Antibody Fv designs against thiosulfate sulfurtransferase GlpE

Target, GlpE from Gammaproteobacteria: METFTEITPEQAFELVENEGGTLCDIRDARRYAYSHAQEAFHLTNESYGHLLDEVDYDEPLIIMCYHGVSSRNTAQFLVEQGFEQVYSVKGGFDGWVHAGLPIETAY

Starting Fv (heavy chain H:, light chain L:, each numbered sequentially): VH: EVQLVESGGGLVKPGGSLRLSCAASGFTFSIYALNWVRQAPGKGLEWVGRIMIKKKGGPTDYAAPVKGRFTISRDDSKNTLYLQMNSLKSEDTAVYYCTTMFFVNFGLSITYYWGQGTLVTVSS VL: QSVLTQPPSVSGAPGQRVTISCTGSSSNIGGYPFLYWYQQLPGTAPKLIIYGNSNRQSGVPDRFSASKSGPSASLAITGLQAEDEADYYCQSYGSSLSSGLVFGTGTKVTVL

Predicted structure:
Amino acid sequence: METFTEITPEQAFELVENEGGTLCDIRDARRYAYSHAQEAFHLTNESYGHLLDEVDYDEPLIIMCYHGVSSRNTAQFLVEQGFEQVYSVKGGFDGWVHAGLPIETAY
Amino acid sequence: EVQLVESGGGLVKPGGSLRLSCAASGFTFSIYALNWVRQAPGKGLEWVGRIMIKKKGGPTDYAAPVKGRFTISRDDSKNTLYLQMNSLKSEDTAVYYCTTMFFVNFGLSITYYWGQGTLVTVSS
Amino acid sequence: QSVLTQPPSVSGAPGQRVTISCTGSSSNIGGYPFLYWYQQLPGTAPKLIIYGNSNRQSGVPDRFSASKSGPSASLAITGLQAEDEADYYCQSYGSSLSSGLVFGTGTKVTVL
């Protein structure tokens, strides 16, 4: 069965650092701009085409929302588009922050 | 506004061929995978096949009943999906829909957009 | 065998509650993270009403609700209205990406 995998923020960080994974943040522009995971790509309807230019189908693609719920729907959408390694981050950006992982801020 | 409009349906004899089209508008067609789904009169929905985006090489997958007889293609320059149906059988009689999974509201929700369908009747 | 089984029909009077079951195998519906529900009004294309097991699509009344537990799922319609008379389909995925979309057998809802 082809579907996404749910992973912890720590596992997502390891995929980004060690496996060439691309971390995507699907939160709204204000939340993303204020603070987001280090190097997170802001995935929107408008940026989706750019993501396809940058990520090959066999590379890890990690989807993050704020609490890890809505990112599951986006992850399944990407599986249906043919991405082979799709992940959703348990606990989302909130979990990422509580795990002490690197962030970028506008302030 | 997103629209999918199927065309090319009609009456055809068993063993014949038809080519269906699905014209898309209101979104960037080239970056979405697309499906054909059919519905025989008075029956349920049945997946026919899917084509992925050309960046992945445009691979296609087919349901067992149509494999080897139907061919899905896409022309991204015309925003059009095609279904070439060969060696048609009476059991291929159905309304044919194109549909695509699409996410909206900045990834907060998803939907499937559907065309209104085109009827194919295979009868002697 | 990728089959999602629904009752062929259910009926209710206006104002009543009806439920539609959708049952697969543990390798089908039980192994999938999400299930979708469609409403098909007579003579029209299917319309997605529920995504991600329980999320109502925009514009769908809150009298529609859905849930999934393992290989079983259900759609409930409370406060049944004449406009709810339609065919309803659940949908999941096959055993692999190449197996495509798998639809339930369909349920006709009749408003008495």
């Amino acid at each position: 069965m082809e579907t996404f995998t749910e992973i912890t923020p720590e596992q997502a960080f390891e995929l980004v650092e060690n496996e060439g994974g691309t971390l995507c943040d699907i939160r709204d522009a204000r939340r993303y701009a204020y603070s987001h995971a280090q190097e997170a790509f802001h995935l929107t309807n408008e940026s989706y085409g750019h993501l396809l230019d940058e990520v090959d189908y066999d590379e890890p693609l990690i989807i993050m929302c704020y609490h890890g719920v809505s990112s599951r729907n986006t992850a399944q959408f990407l599986v249906e588009q043919g991405f082979e390694q799709v992940y959703s981050v348990k606990g989302g950006f909130d979990g990422w922050v509580h795990a002490g992982l690197p962030i970028e801020t506008a302030y | 506004e997103v629209q999918l409009v199927e065309s090319g349906g009609g009456l055809v004899k068993p063993g014949g061929s038809l080519r269906l089209s699905c014209a898309a508008s209101g979104f960037t067609f080239s970056i979405y995978a697309l499906n054909w789904v059919r519905q025989a009169p008075g029956k349920g929905l049945e997946w026919v096949g899917r084509i992925m985006i050309k960046k992945k090489g445009g691979p296609t997958d087919y349901a067992a009943p149509v494999k080897g007889r139907f061919t899905i293609s896409r022309d991204d320059s015309k925003n059009t999906l095609y279904l070439q149906m060969n060696s048609l059988k009476s059991e291929d009689t159905a309304v044919y829909y194109c549909t695509t999974m699409f996410f909206v509201n900045f990834g907060l929700s998803i939907t499937y957009y559907w065309g209104q369908g085109t009827l194919v009747t295979v009868s002697s | 065998q990728s089959v999602l089984t629904q009752p062929p029909s259910v009926s209710g009077a206006p104002g009543q509650r009806v439920t539609i079951s959708c049952t697969g195998s543990s390798s089908n519906i039980g192994g999938y993270p999400f299930l979708y529900w469609y409403q098909q009004l007579p003579g029209t294309a299917p319309k997605l009403i529920i995504y991600g097991n329980s999320n109502r699509q925009s514009g769908v009344p809150d009298r529609f609700s859905a849930s999934k537990s393992g290989p079983s799922a259900s759609l409930a319609i409370t406060g049944l209205q004449a406009e709810d008379e339609a065919d309803y389909y659940c949908q999941s995925y096959g055993s692999s990406l190449s197996s495509g979309l798998v639809f339930g057998t369909g349920t006709k809802v009749t408003v008495l």

Nothing here comes from an assay; every structure and every effect on binding is a model's prediction.

1. The first design puts proline in place of H:Tyr32 and phenylalanine in place of L:Tyr51. The heavy-chain tyrosine rests on target Tyr48 and Phe77, and the light-chain one on target Asn73 (target residues carry no prefix). In silico, affinity is on par with the starting Fv, which remains the current lead. L:Phe51 still meets Asn73, while H:Pro32 only grazes Gln81 and H:Ile31 stops packing against Tyr48 and Leu52. H:Phe102 now reaches Phe77, perhaps making up for the lost ring.

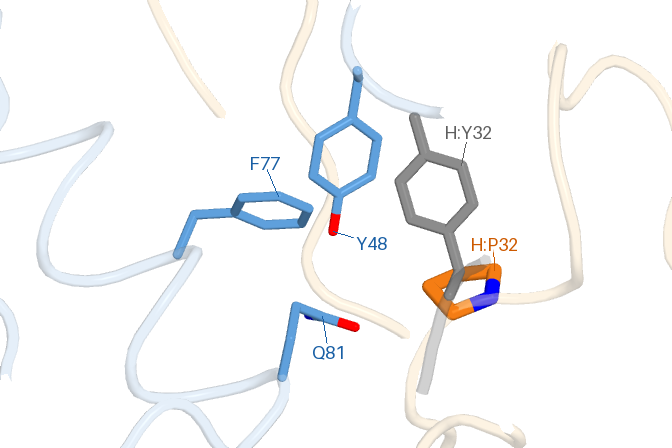
Proline in place of H:Tyr32, with the old side chain gray, the new one orange, and target Tyr48, Phe77 and Gln81 blue. Throughout, dashed lines are the polar contacts of just the one model drawn; the description keeps to bonds found in a majority of the models.

2. This design has histidine in place of H:Tyr32, arginine in place of H:Lys55 and valine in place of H:Thr111. The tyrosine touches Tyr48 and Phe77, the lysine touches Leu52 and Asp53, and the threonine has no lasting contact. With the current lead as the baseline, the replacements lower predicted affinity, and they are dropped. The complex cannot be modelled reliably, so contacts offer no explanation and no single replacement can be blamed.

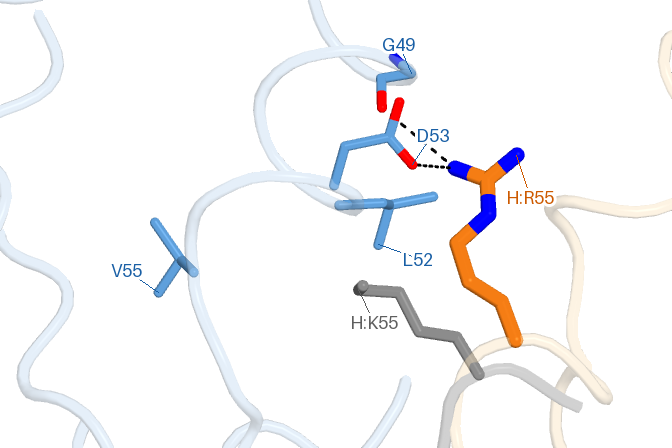
Arginine in place of H:Lys55, with target Gly49, Leu52, Asp53 and Val55.

3. Tyrosine goes in place of H:Lys56, which lies against Tyr57, and alanine in place of L:Gly94, which has no regular partner. Given these, the Fv will likely bind no differently, and the lead stands. H:Tyr56 spreads over Asp56, Tyr57 and Phe83, and L:Ala94 brushes Met1. Losses elsewhere, including the backbone hydrogen bond from H:Gly107 to Thr74, may cancel the added packing.

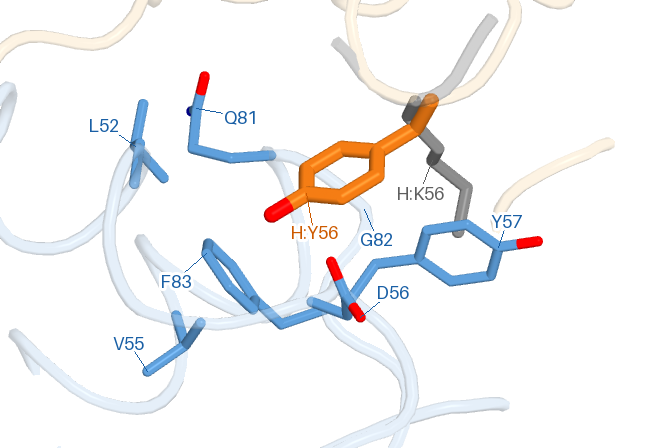
Tyrosine in place of H:Lys56, with target Asp56, Tyr57 and Phe83.

4. Here the only change is arginine in place of H:Lys56, the neighbour of Tyr57. As the predictions read, this is a non-event for binding, and it is not kept. The arginine retains Tyr57, hydrogen-bonds to the Gly82 backbone and forms a salt bridge with Glu84, while H:Lys55 leaves Asp53. The new polar contacts may only repay the cost of shedding water and fixing a long side chain.

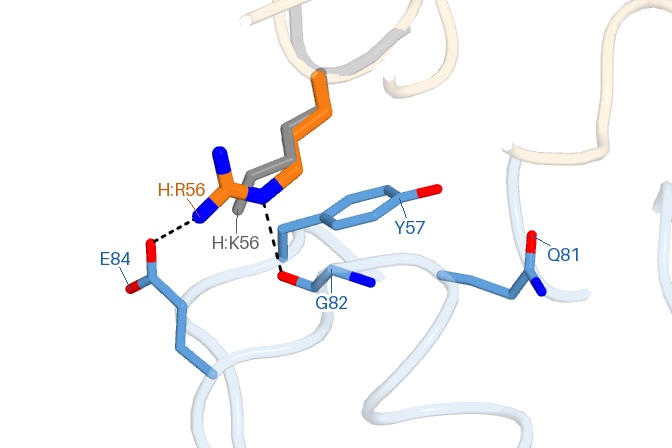
Arginine in place of H:Lys56, with target Tyr57, Gly82 and Glu84.

5. Glutamine goes in place of H:Met52, which sits against Gln81 and Gly82. Computed affinity is level with the current lead, so methionine stays. The glutamine gives up that packing for a hydrogen bond to the Glu80 backbone, apparently an even trade.

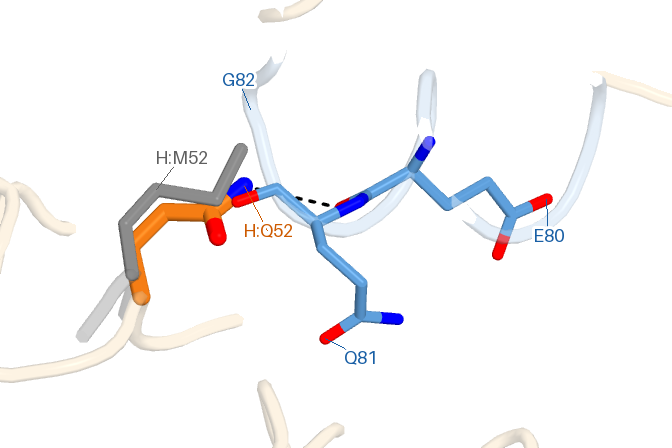
Glutamine in place of H:Met52, with target Glu80, Gln81 and Gly82.

6. This design has arginine in place of H:Lys55, methionine in place of H:Phe106 and leucine in place of H:Ile110. The lysine contacts Leu52 and Asp53; in CDR-H3, the phenylalanine contacts Thr44 and the isoleucine just reaches Asn73. Against the current lead, the set raises predicted affinity, and all three are carried forward. H:Arg55 forms a salt bridge with Asp53 and a hydrogen bond to the Gly49 backbone. H:Met106 settles among Ile26, Leu43, Thr44 and Asn45, and its backbone bonds to Asn45, while H:Leu110 holds no contact. A flexible methionine may fit this patch better than a rigid ring, and arginine suits the acidic Asp53, but their contributions cannot be separated.

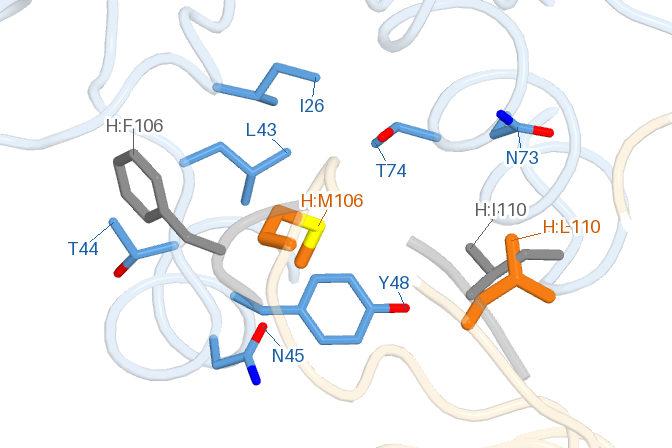
Methionine in place of H:Phe106 and leucine in place of H:Ile110, with target Ile26, Leu43, Thr44, Asn45 and Asn73.

7. Phenylalanine goes in place of H:Tyr32, tyrosine in place of H:Phe103 and histidine in place of L:Tyr32. In the current lead, H:Tyr32 touches Phe77, and L:Tyr32 skims Glu2 and Thr3. H:Phe103 lies on Asn73, Thr74 and Phe77, with its backbone bonded to Asn45. With these replacements the Fv is expected to bind about as well, and none is kept. Both residues at position 32 preserve their contacts, whereas H:Tyr103 keeps only Phe77, suggesting that the old ring's other contacts contribute little.

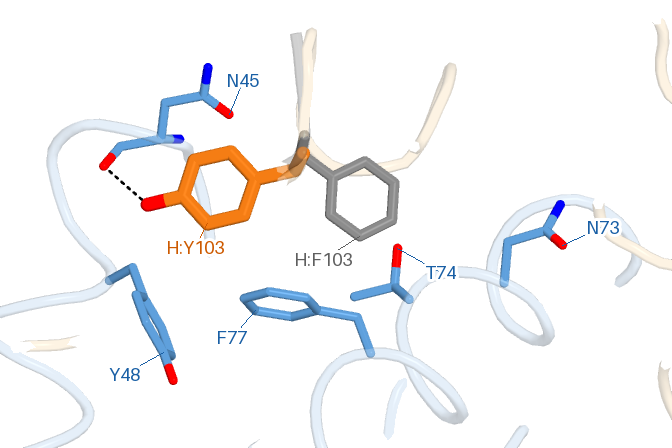
Tyrosine in place of H:Phe103, with target Asn45, Asn73, Thr74 and Phe77.

8. Proline goes in place of H:Phe103, removing the aromatic ring that lies on Asn73, Thr74 and Phe77. On the model's reading, this is a large gain for binding, and the design becomes the current lead. Proline keeps the Phe77 contact and the backbone bond to Asn45. H:Val104 loses its own bond to Asn45, but new backbone hydrogen bonds join H:Asn105 to Asn45, H:Met106 to Thr74 and H:Gly107 to Asn73. Proline restricts backbone rotation, so it probably holds CDR-H3 in a shape that presents its main chain to these polar residues.

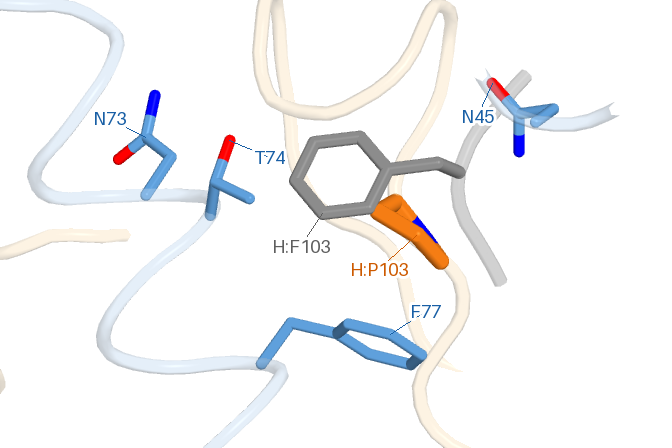
Proline in place of H:Phe103, with target Asn45, Asn73, Thr74 and Phe77.

9. This design has asparagine in place of H:Tyr32, which rests on Tyr48 and Phe77, and lysine in place of H:Arg55, which bonds to Gly49 and Asp53. In silico, affinity declines sharply relative to the current lead, which is retained. H:Asn32 hardly reaches Phe77 and Gln81, and H:Lys55 turns to Leu52 with no salt bridge. H:Met106 also loses some packing. Either replacement could be responsible, although design 1 tolerates losing the tyrosine in an earlier background.

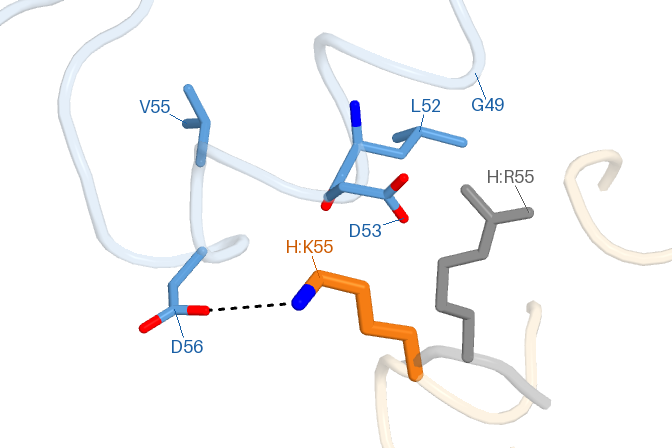
Lysine in place of H:Arg55, with target Gly49, Leu52 and Asp53.

10. Leucine goes in place of H:Asn105, whose only contact is a backbone hydrogen bond to Asn45. With the current lead as the baseline, this greatly lowers predicted affinity, so asparagine stays. The leucine keeps that bond and presses against Leu43, Thr44, Asn45 and Thr74, but H:Met106 loses Ile26, Leu43 and its bond to Asn45. The leucine seems to compete for a patch that its neighbour fills better.

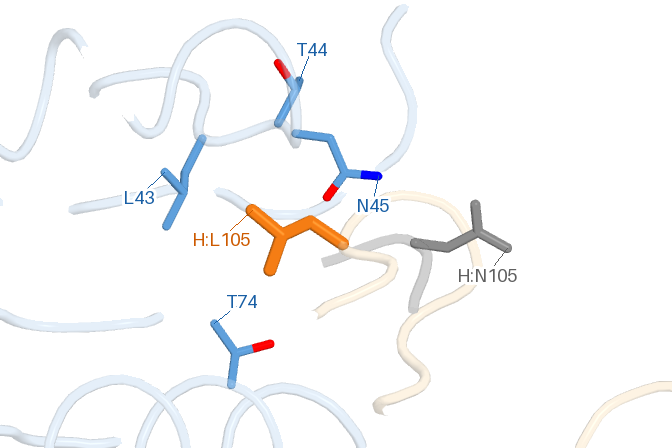
Leucine in place of H:Asn105, with target Leu43, Thr44, Asn45 and Thr74.

11. Tyrosine goes in place of H:Gly107, whose backbone bonds to Asn73, and tryptophan in place of H:Leu108, which grazes the same residue. Given this pair, the Fv will likely bind far worse, and the lead is unchanged. H:Tyr107 only brushes Ser70, while H:Trp108 covers Ile26, Leu43, Thr44, Thr74 and Phe77. H:Met106 loses Ile26, and both H:Pro103 and H:Asn105 lose their bonds to Asn45. The added bulk probably pushes the loop out of its favored shape.

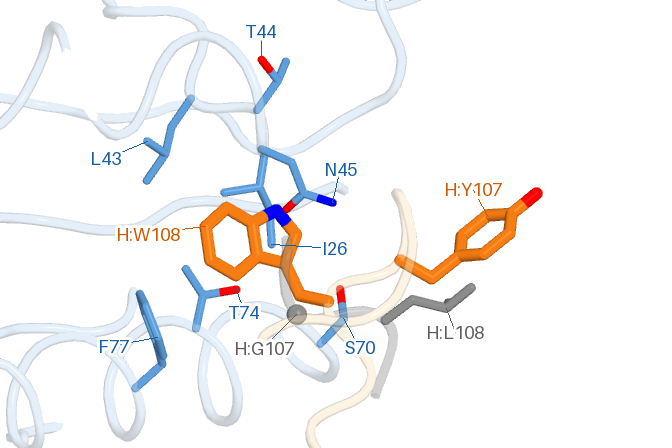
Tyrosine in place of H:Gly107 and tryptophan in place of H:Leu108, with target Ile26, Leu43, Ser70, Thr74 and Phe77.

12. This design has glycine in place of H:Leu108, which is in faint contact with Asn73, and aspartate in place of L:Gly94, which has no regular partner. As the predictions read, the pair is a gain for binding, and it becomes the current lead. The H:Gly108 backbone bonds to Asn73 and Thr74, H:Gly107 bonds to Ser70, and H:Met106 gains Phe77 while giving up packing against Ile26 and Thr74. L:Asp94 merely skims Met1. Removing the leucine side chain plausibly lets the main chain lie closer to the target, though neither replacement is tested alone.

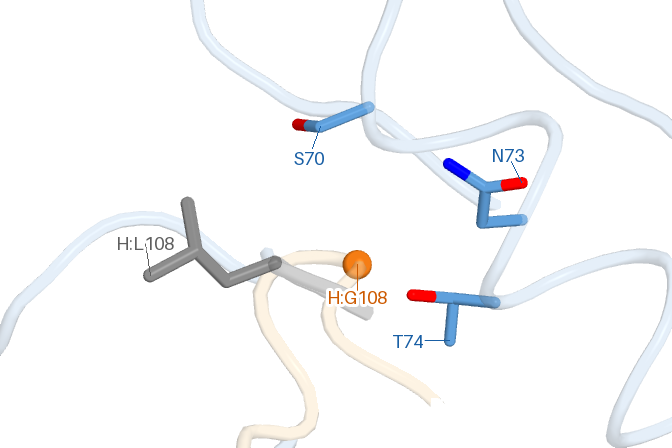
Glycine in place of H:Leu108, with target Ser70, Asn73 and Thr74.

13. Leucine goes in place of H:Ala33, which touches Gln81 and hydrogen-bonds to it through the backbone. Computed affinity declines relative to the current lead, so alanine stays. Leucine keeps both interactions, but H:Met52 loses Gln81 and L:Tyr32 loses Met1, while H:Arg55 and H:Tyr112 gain some packing. The larger side chain may crowd the space around Gln81 and shift how the Fv sits.

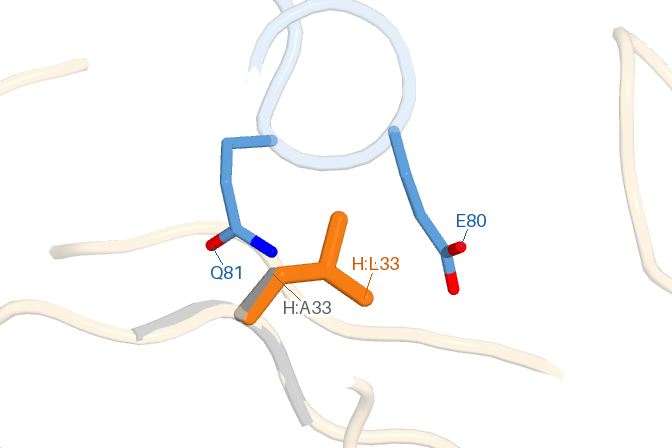
Leucine in place of H:Ala33, with target Glu80 and Gln81.

14. Phenylalanine goes in place of L:Tyr32, tyrosine in place of L:Phe34 and asparagine in place of L:Ser99. L:Tyr32 bonds to the Met1 backbone and touches Met1 and Thr3; L:Phe34 lies against Phe4, Arg72, Asn73 and Gln76; and L:Ser99 grazes Met1. Against the current lead, the set lowers predicted affinity and is dropped. L:Tyr34 keeps its neighbours and adds a hydrogen bond to Arg72, and L:Asn99 stays marginal. L:Phe32 meets only Glu2, and L:Tyr93 also loses Met1. A looser hold on the target's N-terminus may be the cause, though no replacement is isolated.

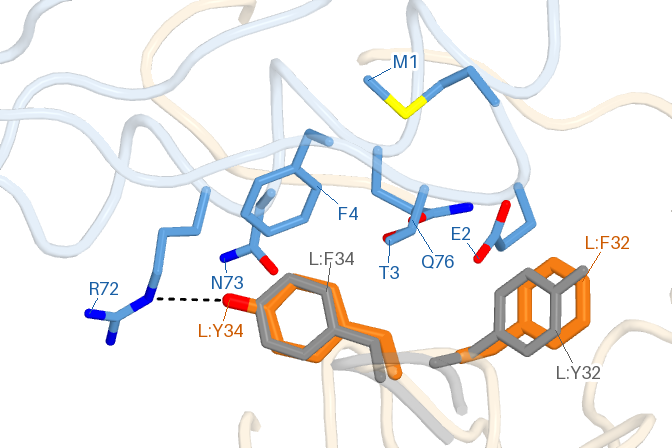
Phenylalanine in place of L:Tyr32 and tyrosine in place of L:Phe34, with target Met1, Glu2, Phe4 and Arg72.

15. Serine goes in place of H:Arg50, which lightly touches Met1 and Glu80, and arginine in place of L:Gly52, which just reaches Asn73. With these replacements the Fv is expected to bind much worse, and neither is kept. H:Ser50 has no stable contact. L:Arg52 leans on Asn73, while L:Phe34 loses that residue and H:Gly108 loses its bond to Thr74. Crowding at Asn73 is a plausible reason, as is removing a positive charge near Glu80.

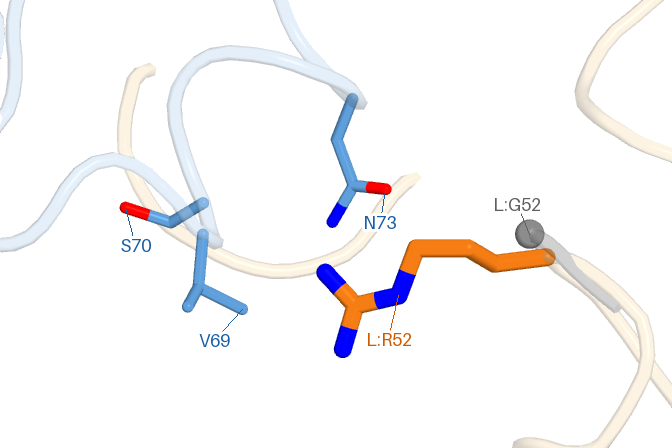
Arginine in place of L:Gly52, with target Val69, Ser70 and Asn73.

Design 12 is the best overall and is predicted to bind far better than the starting Fv. It carries H:Arg55, H:Met106 and H:Leu110 from design 6, H:Pro103 from design 8, and its own H:Gly108 and L:Asp94.

Final sequence: VH: EVQLVESGGGLVKPGGSLRLSCAASGFTFSIYALNWVRQAPGKGLEWVGRIMIKRKGGPTDYAAPVKGRFTISRDDSKNTLYLQMNSLKSEDTAVYYCTTMFPVNMGGSLTYYWGQGTLVTVSS VL: QSVLTQPPSVSGAPGQRVTISCTGSSSNIGGYPFLYWYQQLPGTAPKLIIYGNSNRQSGVPDRFSASKSGPSASLAITGLQAEDEADYYCQSYDSSLSSGLVFGTGTKVTVL

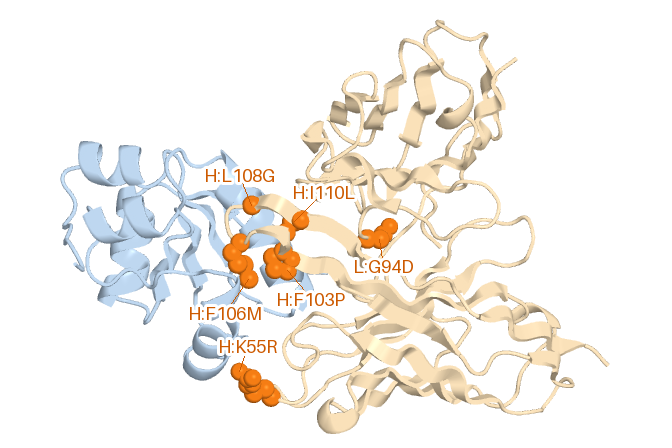
The whole final complex, with the target pale blue, the Fv pale orange and the side chains that differ from the start as orange spheres.

Against GlpE, the predictions favor a CDR-H3 that hydrogen-bonds through its backbone to Asn45, Ser70, Asn73 and Thr74. H:Pro103 has the clearest support, as the only gain traced to a single replacement. The favored loop also has a flexible, hydrophobic H:Met106 against Leu43, Thr44, Tyr48 and Phe77, followed by the minimal H:Gly107 and H:Gly108. Leucine in place of H:Asn105, or large aromatics at both glycine positions, adds packing yet sharply weakens predicted binding.

Around that loop, the predictions favor H:Arg55 paired with Asp53, an aromatic H:Tyr32 on Tyr48 and Phe77, and a small H:Ala33 at Gln81. On the light chain they favor L:Tyr32, with its hydroxyl available to Met1, and an aromatic L:Phe34 between Phe4 and Asn73. Apart from the alanine, these preferences rest on combined replacements, as does the case for keeping H:Arg50 and L:Gly52. H:Met52 and H:Lys56 tolerate the alternatives tried, without benefit. Above all, the predictions argue against bulk that wins new contacts by displacing H:Met106 or breaking the loop's backbone hydrogen bonds.